# Shaping a helical minibinder against Sjögren's syndrome scleroderma autoantigen 1

Our target was Sjögren's syndrome scleroderma autoantigen 1 from Candidatus Methanomethylicaceae, with this sequence: MSTRDSQVKRMADLLREGATMLSQACPECKTPLFRLSSGEVICPGCNKRVVFAKPSETERVAAQAVVASGLEDVIVAKISEVQSSLQMTRDLSEIERHVGVLSSLFDLLEKVRGAKR

We began with this 94-residue minibinder: NNNEDEGGEDESSEEAELRAIDRSVDRIIRQLFRLIRKISDSEASRETRKDLRDEYISILENSPSIEEQIRKKIRLIPRLIQFLNALIELLLSQ

The site lay on the target's C-terminal helices. The binder's first helix rested on a hydrophobic strip of target Leu92, Val99, Leu102 and Phe106, with salt bridges to Glu96 and Asp107 beside it. Its third helix met target Val76, Gln83, Leu86, Gln87 and Phe106.

All the structures and binding effects here were computed, and however reasonable they look, none was measured. Each step started from the best design so far, which I'll call the parent sequence.

## 1. N85Q

Binder Asn85, on the third helix, made a backbone hydrogen bond with target Gln83 and lay against Gln87. Lengthening it to glutamine was predicted to impair binding, so the change was dropped. The variant could not be placed reliably, but the extra methylene may have crowded a close approach between helices.

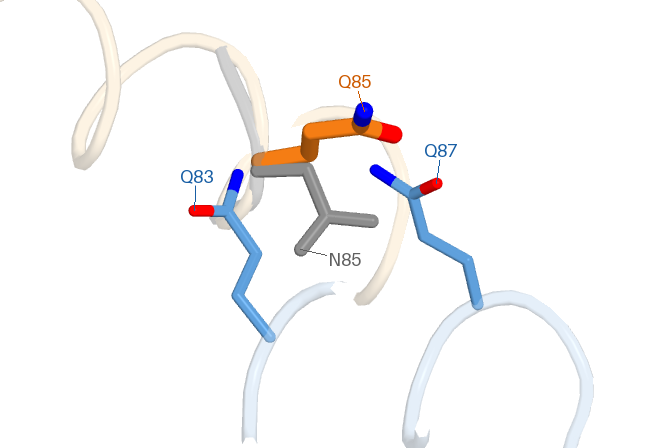
N85Q by target Gln83 and Gln87, with the variant overlaid on the earlier pose, the old side chain gray, the new one orange and target residues blue. Each close-up shows one of several predicted models, with close polar atoms joined by dashes; only those that persist from model to model count as bonds in the text.

## 2. N85D

Next, the same asparagine, beside target Gln83 and Gln87, became aspartate. Predicted binding was sharply reduced, with no dependable pose, and Asn85 stayed. Since the two residues are similar in size, the likely cost was a partly buried charge with no positive partner.

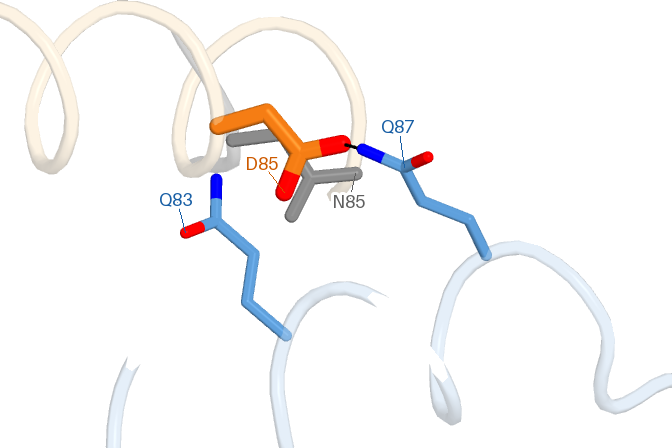
N85D beside target Gln83 and Gln87.

## 3. E89R

Binder Glu89 only grazed target Gln83. With arginine there, predicted binding was essentially unchanged, and we kept the parent sequence.

Yet the arginine lay against target Met21, Ser23, Pro32 and Gln83 and hydrogen-bonded to the backbone of Leu22, Ser23 and Gln24. Other binder residues also reached the target's N-terminal region. A longer list of contacts did not translate into a predicted gain.

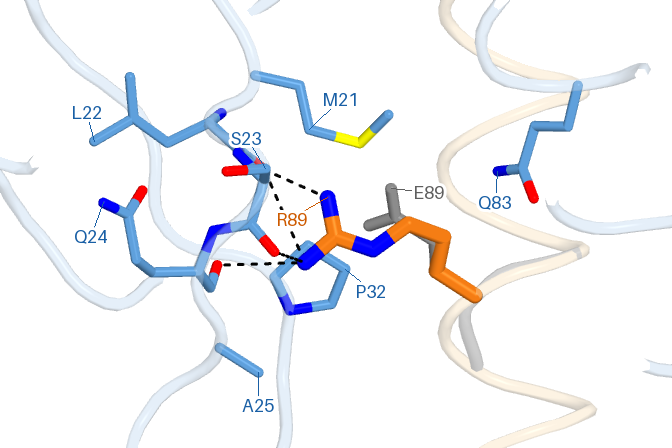
E89R near target Met21, Leu22, Ser23, Gln24, Pro32 and Gln83, with the old binder overlaid on the new pose.

## 4. I28A/L35F/L84M

On the binder's first helix, Ile28 touched target Leu92 and Glu96, and Leu35 touched Leu102 and Ser103. On the third, Leu84 brushed target Leu86 and Leu102. The modelled interaction got weaker, its geometry was uncertain, and the set was discarded. Alanine may have left a gap, or phenylalanine overfilled its space, but we could not separate the three changes.

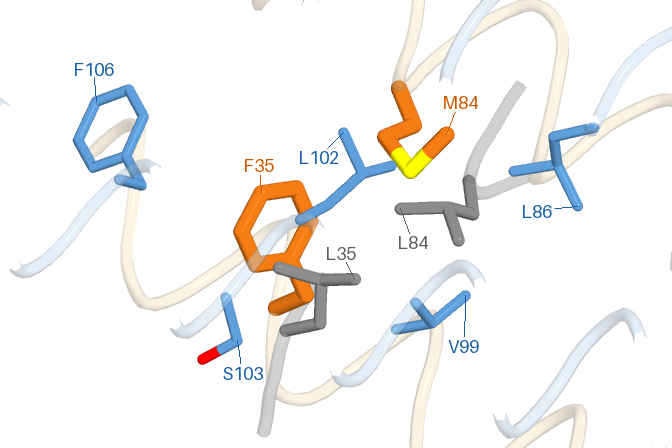
L35F and L84M near target Leu86, Val99, Leu102, Ser103 and Phe106.

## 5. L35V/I88Q/E89A

Binder Leu35 sat against target Leu102 and Ser103, Ile88 against Gln83 and Phe106, and Glu89 at the fringe of Gln83. Together these changes were predicted to weaken binding greatly, and none was kept. No convincing complex emerged. Shortening one hydrophobic side chain while making another polar plausibly eroded the core of the interface.

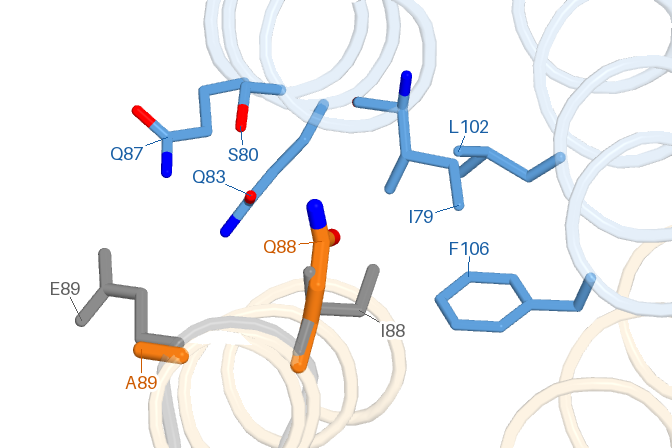
I88Q and E89A near target Gln83, Leu102 and Phe106, with the variant overlaid on the earlier pose.

## 6. R27E/I77V/L92V

Binder Arg27 formed a salt bridge with target Glu96, Ile77 lightly touched target Leu92 and Ile95, and the binder's own Leu92 rested on target Val76. Predicted binding was reduced, the pose was unresolved, and the parent sequence stood. Glutamate facing Glu96 would be expected to repel it, although the two shorter valines could also have contributed.

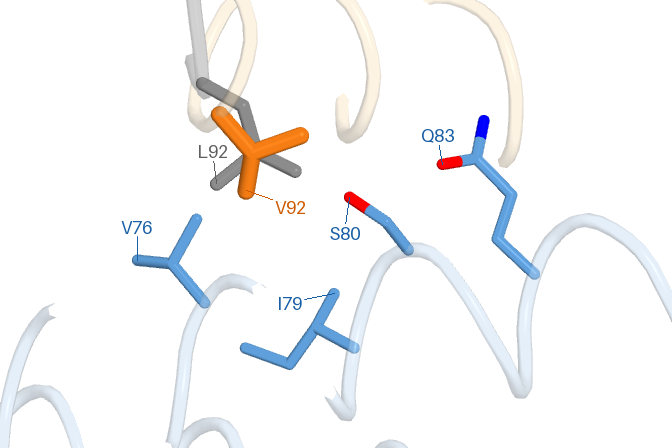
L92V near target Val76, Ile79, Ser80 and Gln83, with the variant overlaid on the earlier pose.

## 7. I28M/I39A/I88P

Here three binder isoleucines changed: Ile28 by target Leu92 and Glu96, Ile39 on Phe106, and Ile88 on Gln83 and Phe106. The modelled interaction got much weaker, with no trustworthy arrangement, and we set the variant aside. Proline tends to disrupt helices and alanine would cover less of Phe106, though no single change could be blamed.

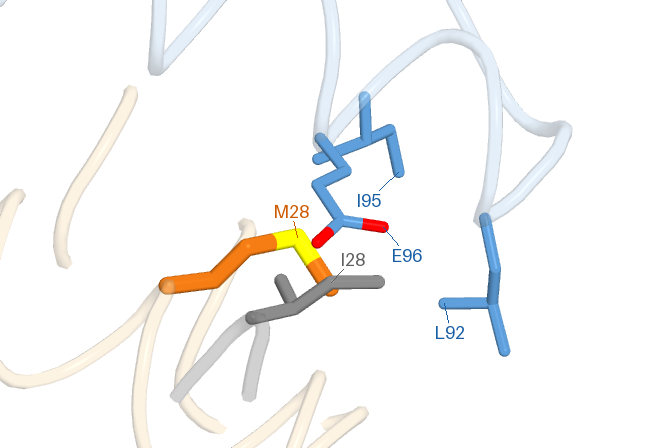
I28M near target Leu92, Ile95 and Glu96.

## 8. P78F

Binder Pro78, in the third helix, had no consistent contact with the target. Phenylalanine was predicted to improve binding, and this variant became the parent sequence.

The ring settled against target Arg90, in a loop, and Ile95, on the following helix. It probably covered unused nonpolar surface, including the aliphatic part of the arginine. Removing proline may also have steadied the binder's helix.

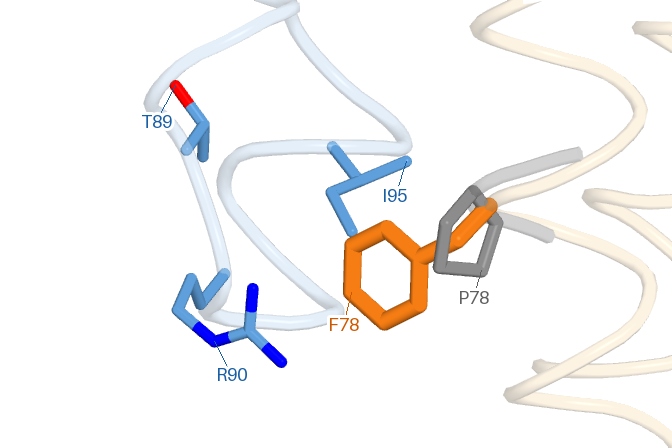
P78F by target Thr89, Arg90 and Ile95, with the old binder overlaid on the new pose.

## 9. K38R

Binder Lys38 hydrogen-bonded to target Ser103 and paired with Asp107. Arginine kept the charge but was predicted to weaken binding, so lysine remained.

The arginine lay on target Phe106 and bridged to both Asp107 and Glu110. Binder Val25 gained contact with target Leu92, while binder positions 35 and 38 both lost Ser103. Perhaps the bulkier group nudged the first helix into a poorer fit.

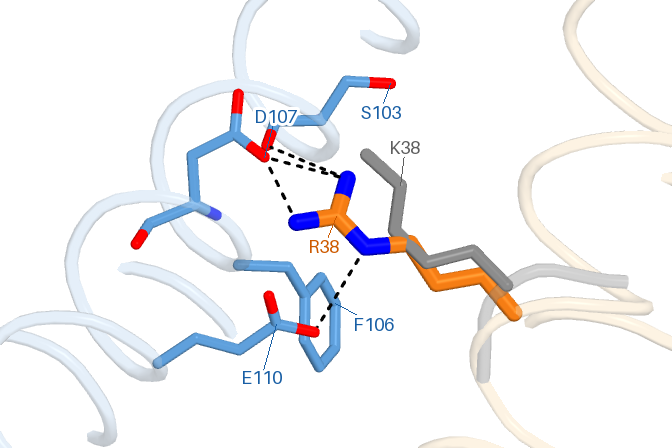
K38R among target Ser103, Phe106, Asp107 and Glu110.

## 10. Q82I

Binder Gln82 skimmed target Leu15, Ala19, Thr20 and Met21, outside the main site. With isoleucine, predicted binding was reduced, and the change was rejected. The model offered no firm pose, and such faint starting contacts did not explain the loss.

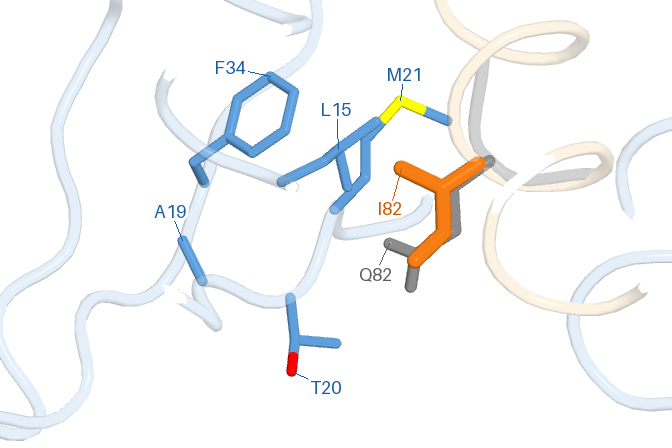
Q82I near target Leu15, Ala19, Thr20 and Met21, with the variant overlaid on the earlier pose.

## 11. A86E

Binder Ala86 made only glancing contact with target Met11 and Met21. Glutamate was predicted to strengthen binding and joined Phe78 in the parent sequence.

It made no lasting contact with the target, so the interface gave no direct explanation. A charged, helix-friendly residue may simply have suited an exposed position.

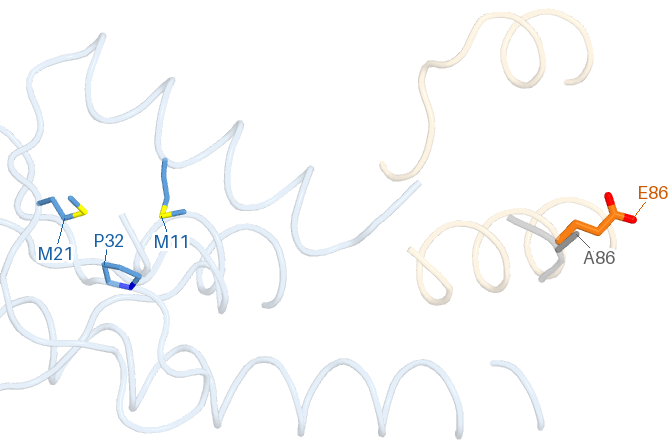
A86E with target Met11, Met21 and Pro32.

## 12. I28M/I88V/E89R

Binder Ile28 lay on target Leu92 and Glu96, Ile88 lay on Gln83 and Phe106, and Glu89 just reached Gln83. This combination was predicted to impair binding severely and was abandoned without a credible pose.

E89R alone had been neutral on an earlier parent sequence, which cast suspicion on the isoleucines. I28M also appeared in step 7, but was never tested by itself.

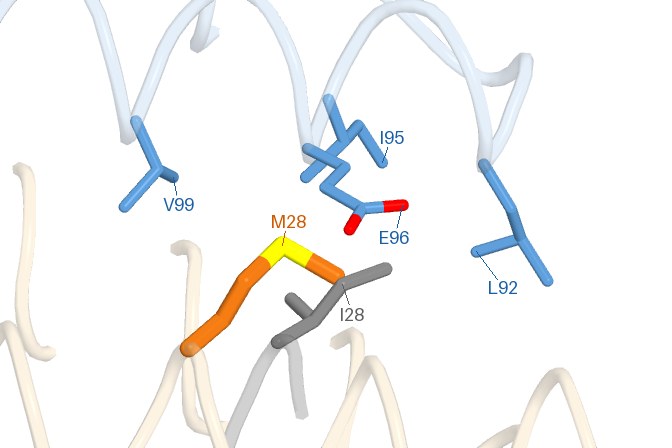
I28M near target Leu92, Ile95, Glu96 and Val99.

## 13. I39E

Binder Ile39 rested on the ring of target Phe106. With glutamate, predicted binding was greatly reduced, and isoleucine was retained. No well-defined complex formed in the model. A carboxylate would likely pay heavily for shedding water against an aromatic ring that offers no compensating charge.

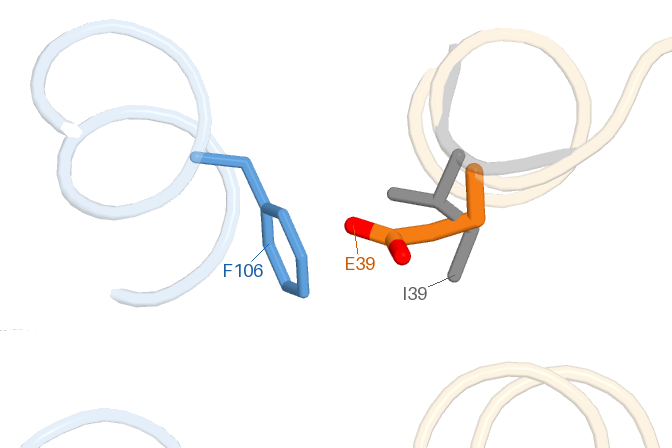
I39E by target Phe106, with the variant overlaid on the earlier pose.

## 14. I81Y

In the parent sequence, binder Ile81 nestled against target Leu86 and Ile95. Tyrosine made the modelled interaction far weaker and was not adopted. Its placement was uncertain, but a long, rigid ring was probably too large for this enclosed spot.

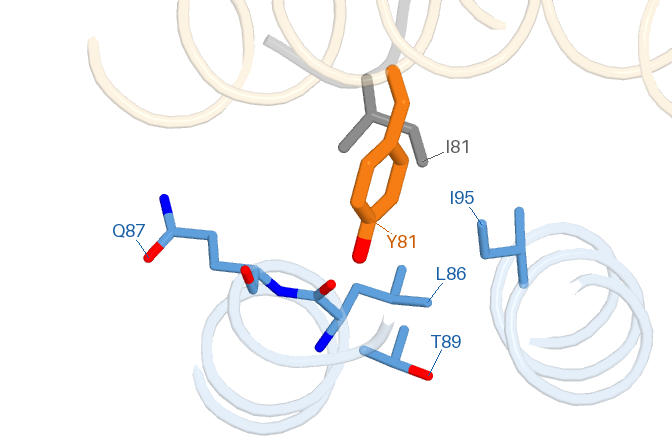
I81Y near target Leu86, Gln87, Thr89 and Ile95.

## 15. L91Y

Binder Leu91, near the end of the third helix, touched target Phe106. With tyrosine, predicted binding was improved, and we carried the change forward.

The ring kept Phe106, extended to target Leu109 and Arg113, and hydrogen-bonded to that arginine. Unlike position 81, this one apparently had room, and tyrosine could serve both a hydrophobic patch and its polar rim.

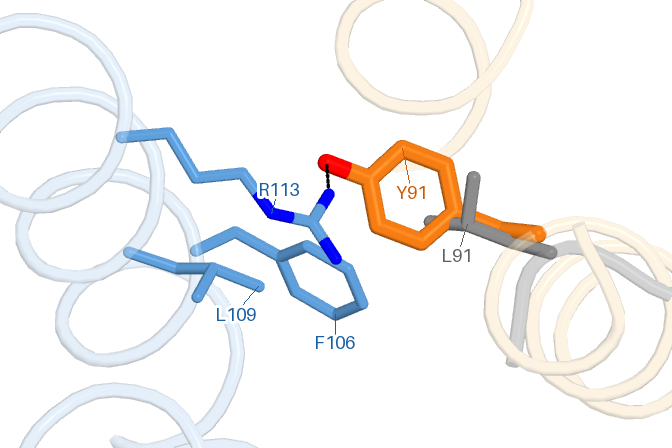
L91Y with target Phe106, Leu109 and Arg113.

## 16. Q31N/F78M/I88V

Binder Gln31 brushed target Glu96 and Val99, Phe78 covered Arg90 and Ile95, and Ile88 met Gln83 and Phe106. Predicted binding was about the same, so the parent sequence stayed.

Asn31 remained peripheral, Met78 only grazed its partners, and Val88 kept both contacts. Binder Asn85 lost its backbone hydrogen bond, while binder Ile81 gained target Gln87 and binder Leu84 gained Gln83. Gains and losses may have balanced. Valine's acceptance here suggested that I88V alone did not account for step 12.

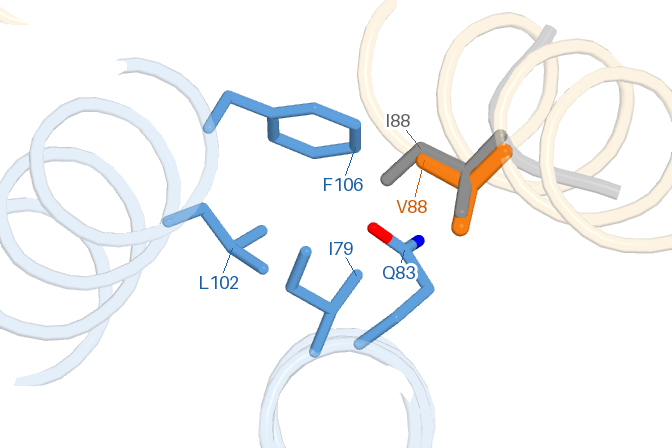
I88V near target Ile79, Gln83, Leu102 and Phe106.

## 17. Q31A/I39L/N85G

Binder Gln31 lightly touched target Glu96 and Val99, Ile39 sat on Phe106, and Asn85 by now hydrogen-bonded to both Gln83 and Gln87. The trio was predicted to improve binding and became the parent sequence.

Leu39 held Phe106, while Ala31 and Gly85 hardly touched the target. Binder Ile81 gained a backbone hydrogen bond with target Gln87, and binder Ile77 packed against Ile95. Binder Lys38 exchanged its bond to Ser103 for a salt bridge with Glu110. Smaller side chains may have let the helices settle closer, consistent with step 1, but the credit belonged to the set.

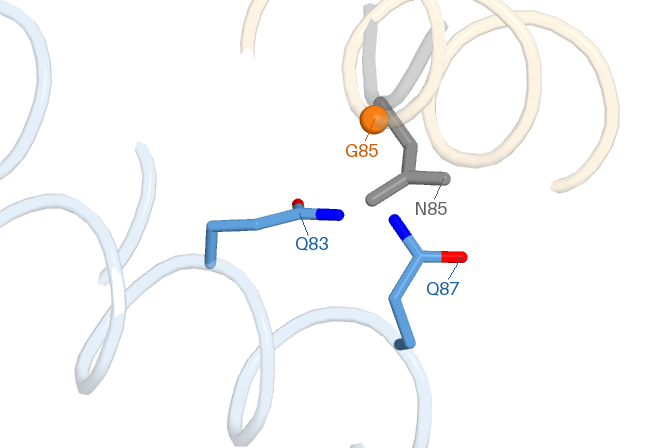
N85G beside target Gln83 and Gln87.

## 18. S63A

Binder Ser63 lay in a loop with no persistent target contact. Alanine left predicted binding essentially unchanged and was not kept. It too stayed clear of the target, which probably explained the indifference.

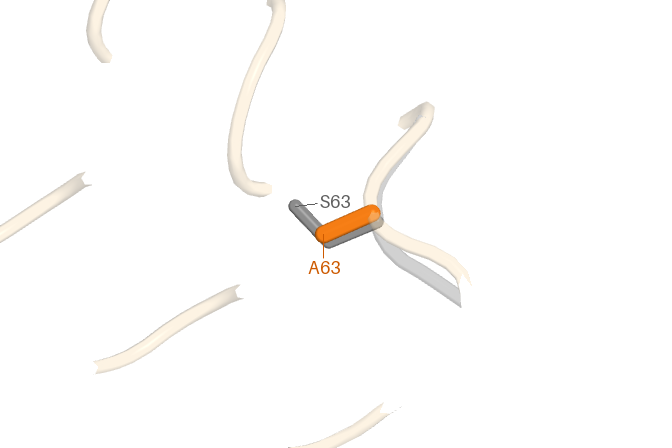
S63A, with no target residue close enough to be drawn.

## What this target asked of a binder

The best design came from step 17 and carried Q31A/I39L/P78F/N85G/A86E/L91Y. Its modelled interaction was far stronger than the starting design's, with a confidently predicted interface.

Its sequence was: NNNEDEGGEDESSEEAELRAIDRSVDRIIRALFRLIRKLSDSEASRETRKDLRDEYISILENSPSIEEQIRKKIRLIFRLIQFLGELIELYLSQ

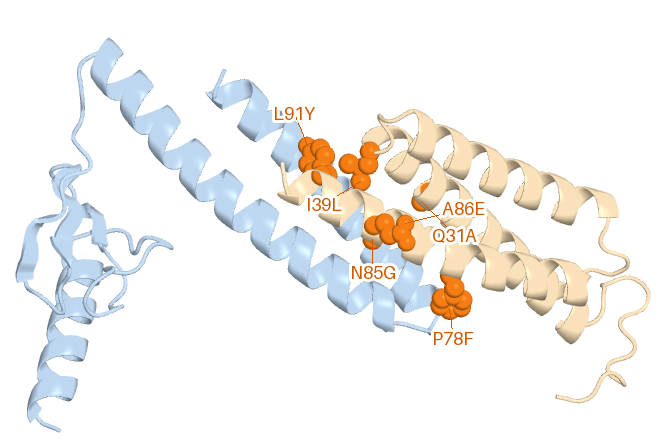
The final complex, with the target pale blue, the binder pale orange and side chains that differ from the start shown as orange spheres.

The predictions favored an aliphatic core on two binder helices. On the first, Ile28, Leu32, Leu35 and Leu39 followed the target's strip from Leu92 to Phe106. On the third, Ile74, Ile77 and Ile81 covered target Leu92, Ile95 and Leu86, Ile88 met Leu102 and Phe106, and binder Leu92 met Val76.

At the edges, they favored aromatic rings, with binder Phe78 against target Arg90 and Ile95, and Tyr91 reaching from Phe106 to Arg113. Positive charges flanked the core, with binder Arg27 facing target Glu96, and lysine preferred to arginine at 38, facing Asp107 and Glu110. Glutamate was favored at 86 for unclear reasons, and small residues at 31 and 85 only as part of a combination.

The predictions argued against acidic residues at binder positions 39 and 85, glutamine at 85, isoleucine at 82 and a bulky ring at 81. Combinations that put glutamine or proline at 88, or reversed the charge at 27, were also disfavored.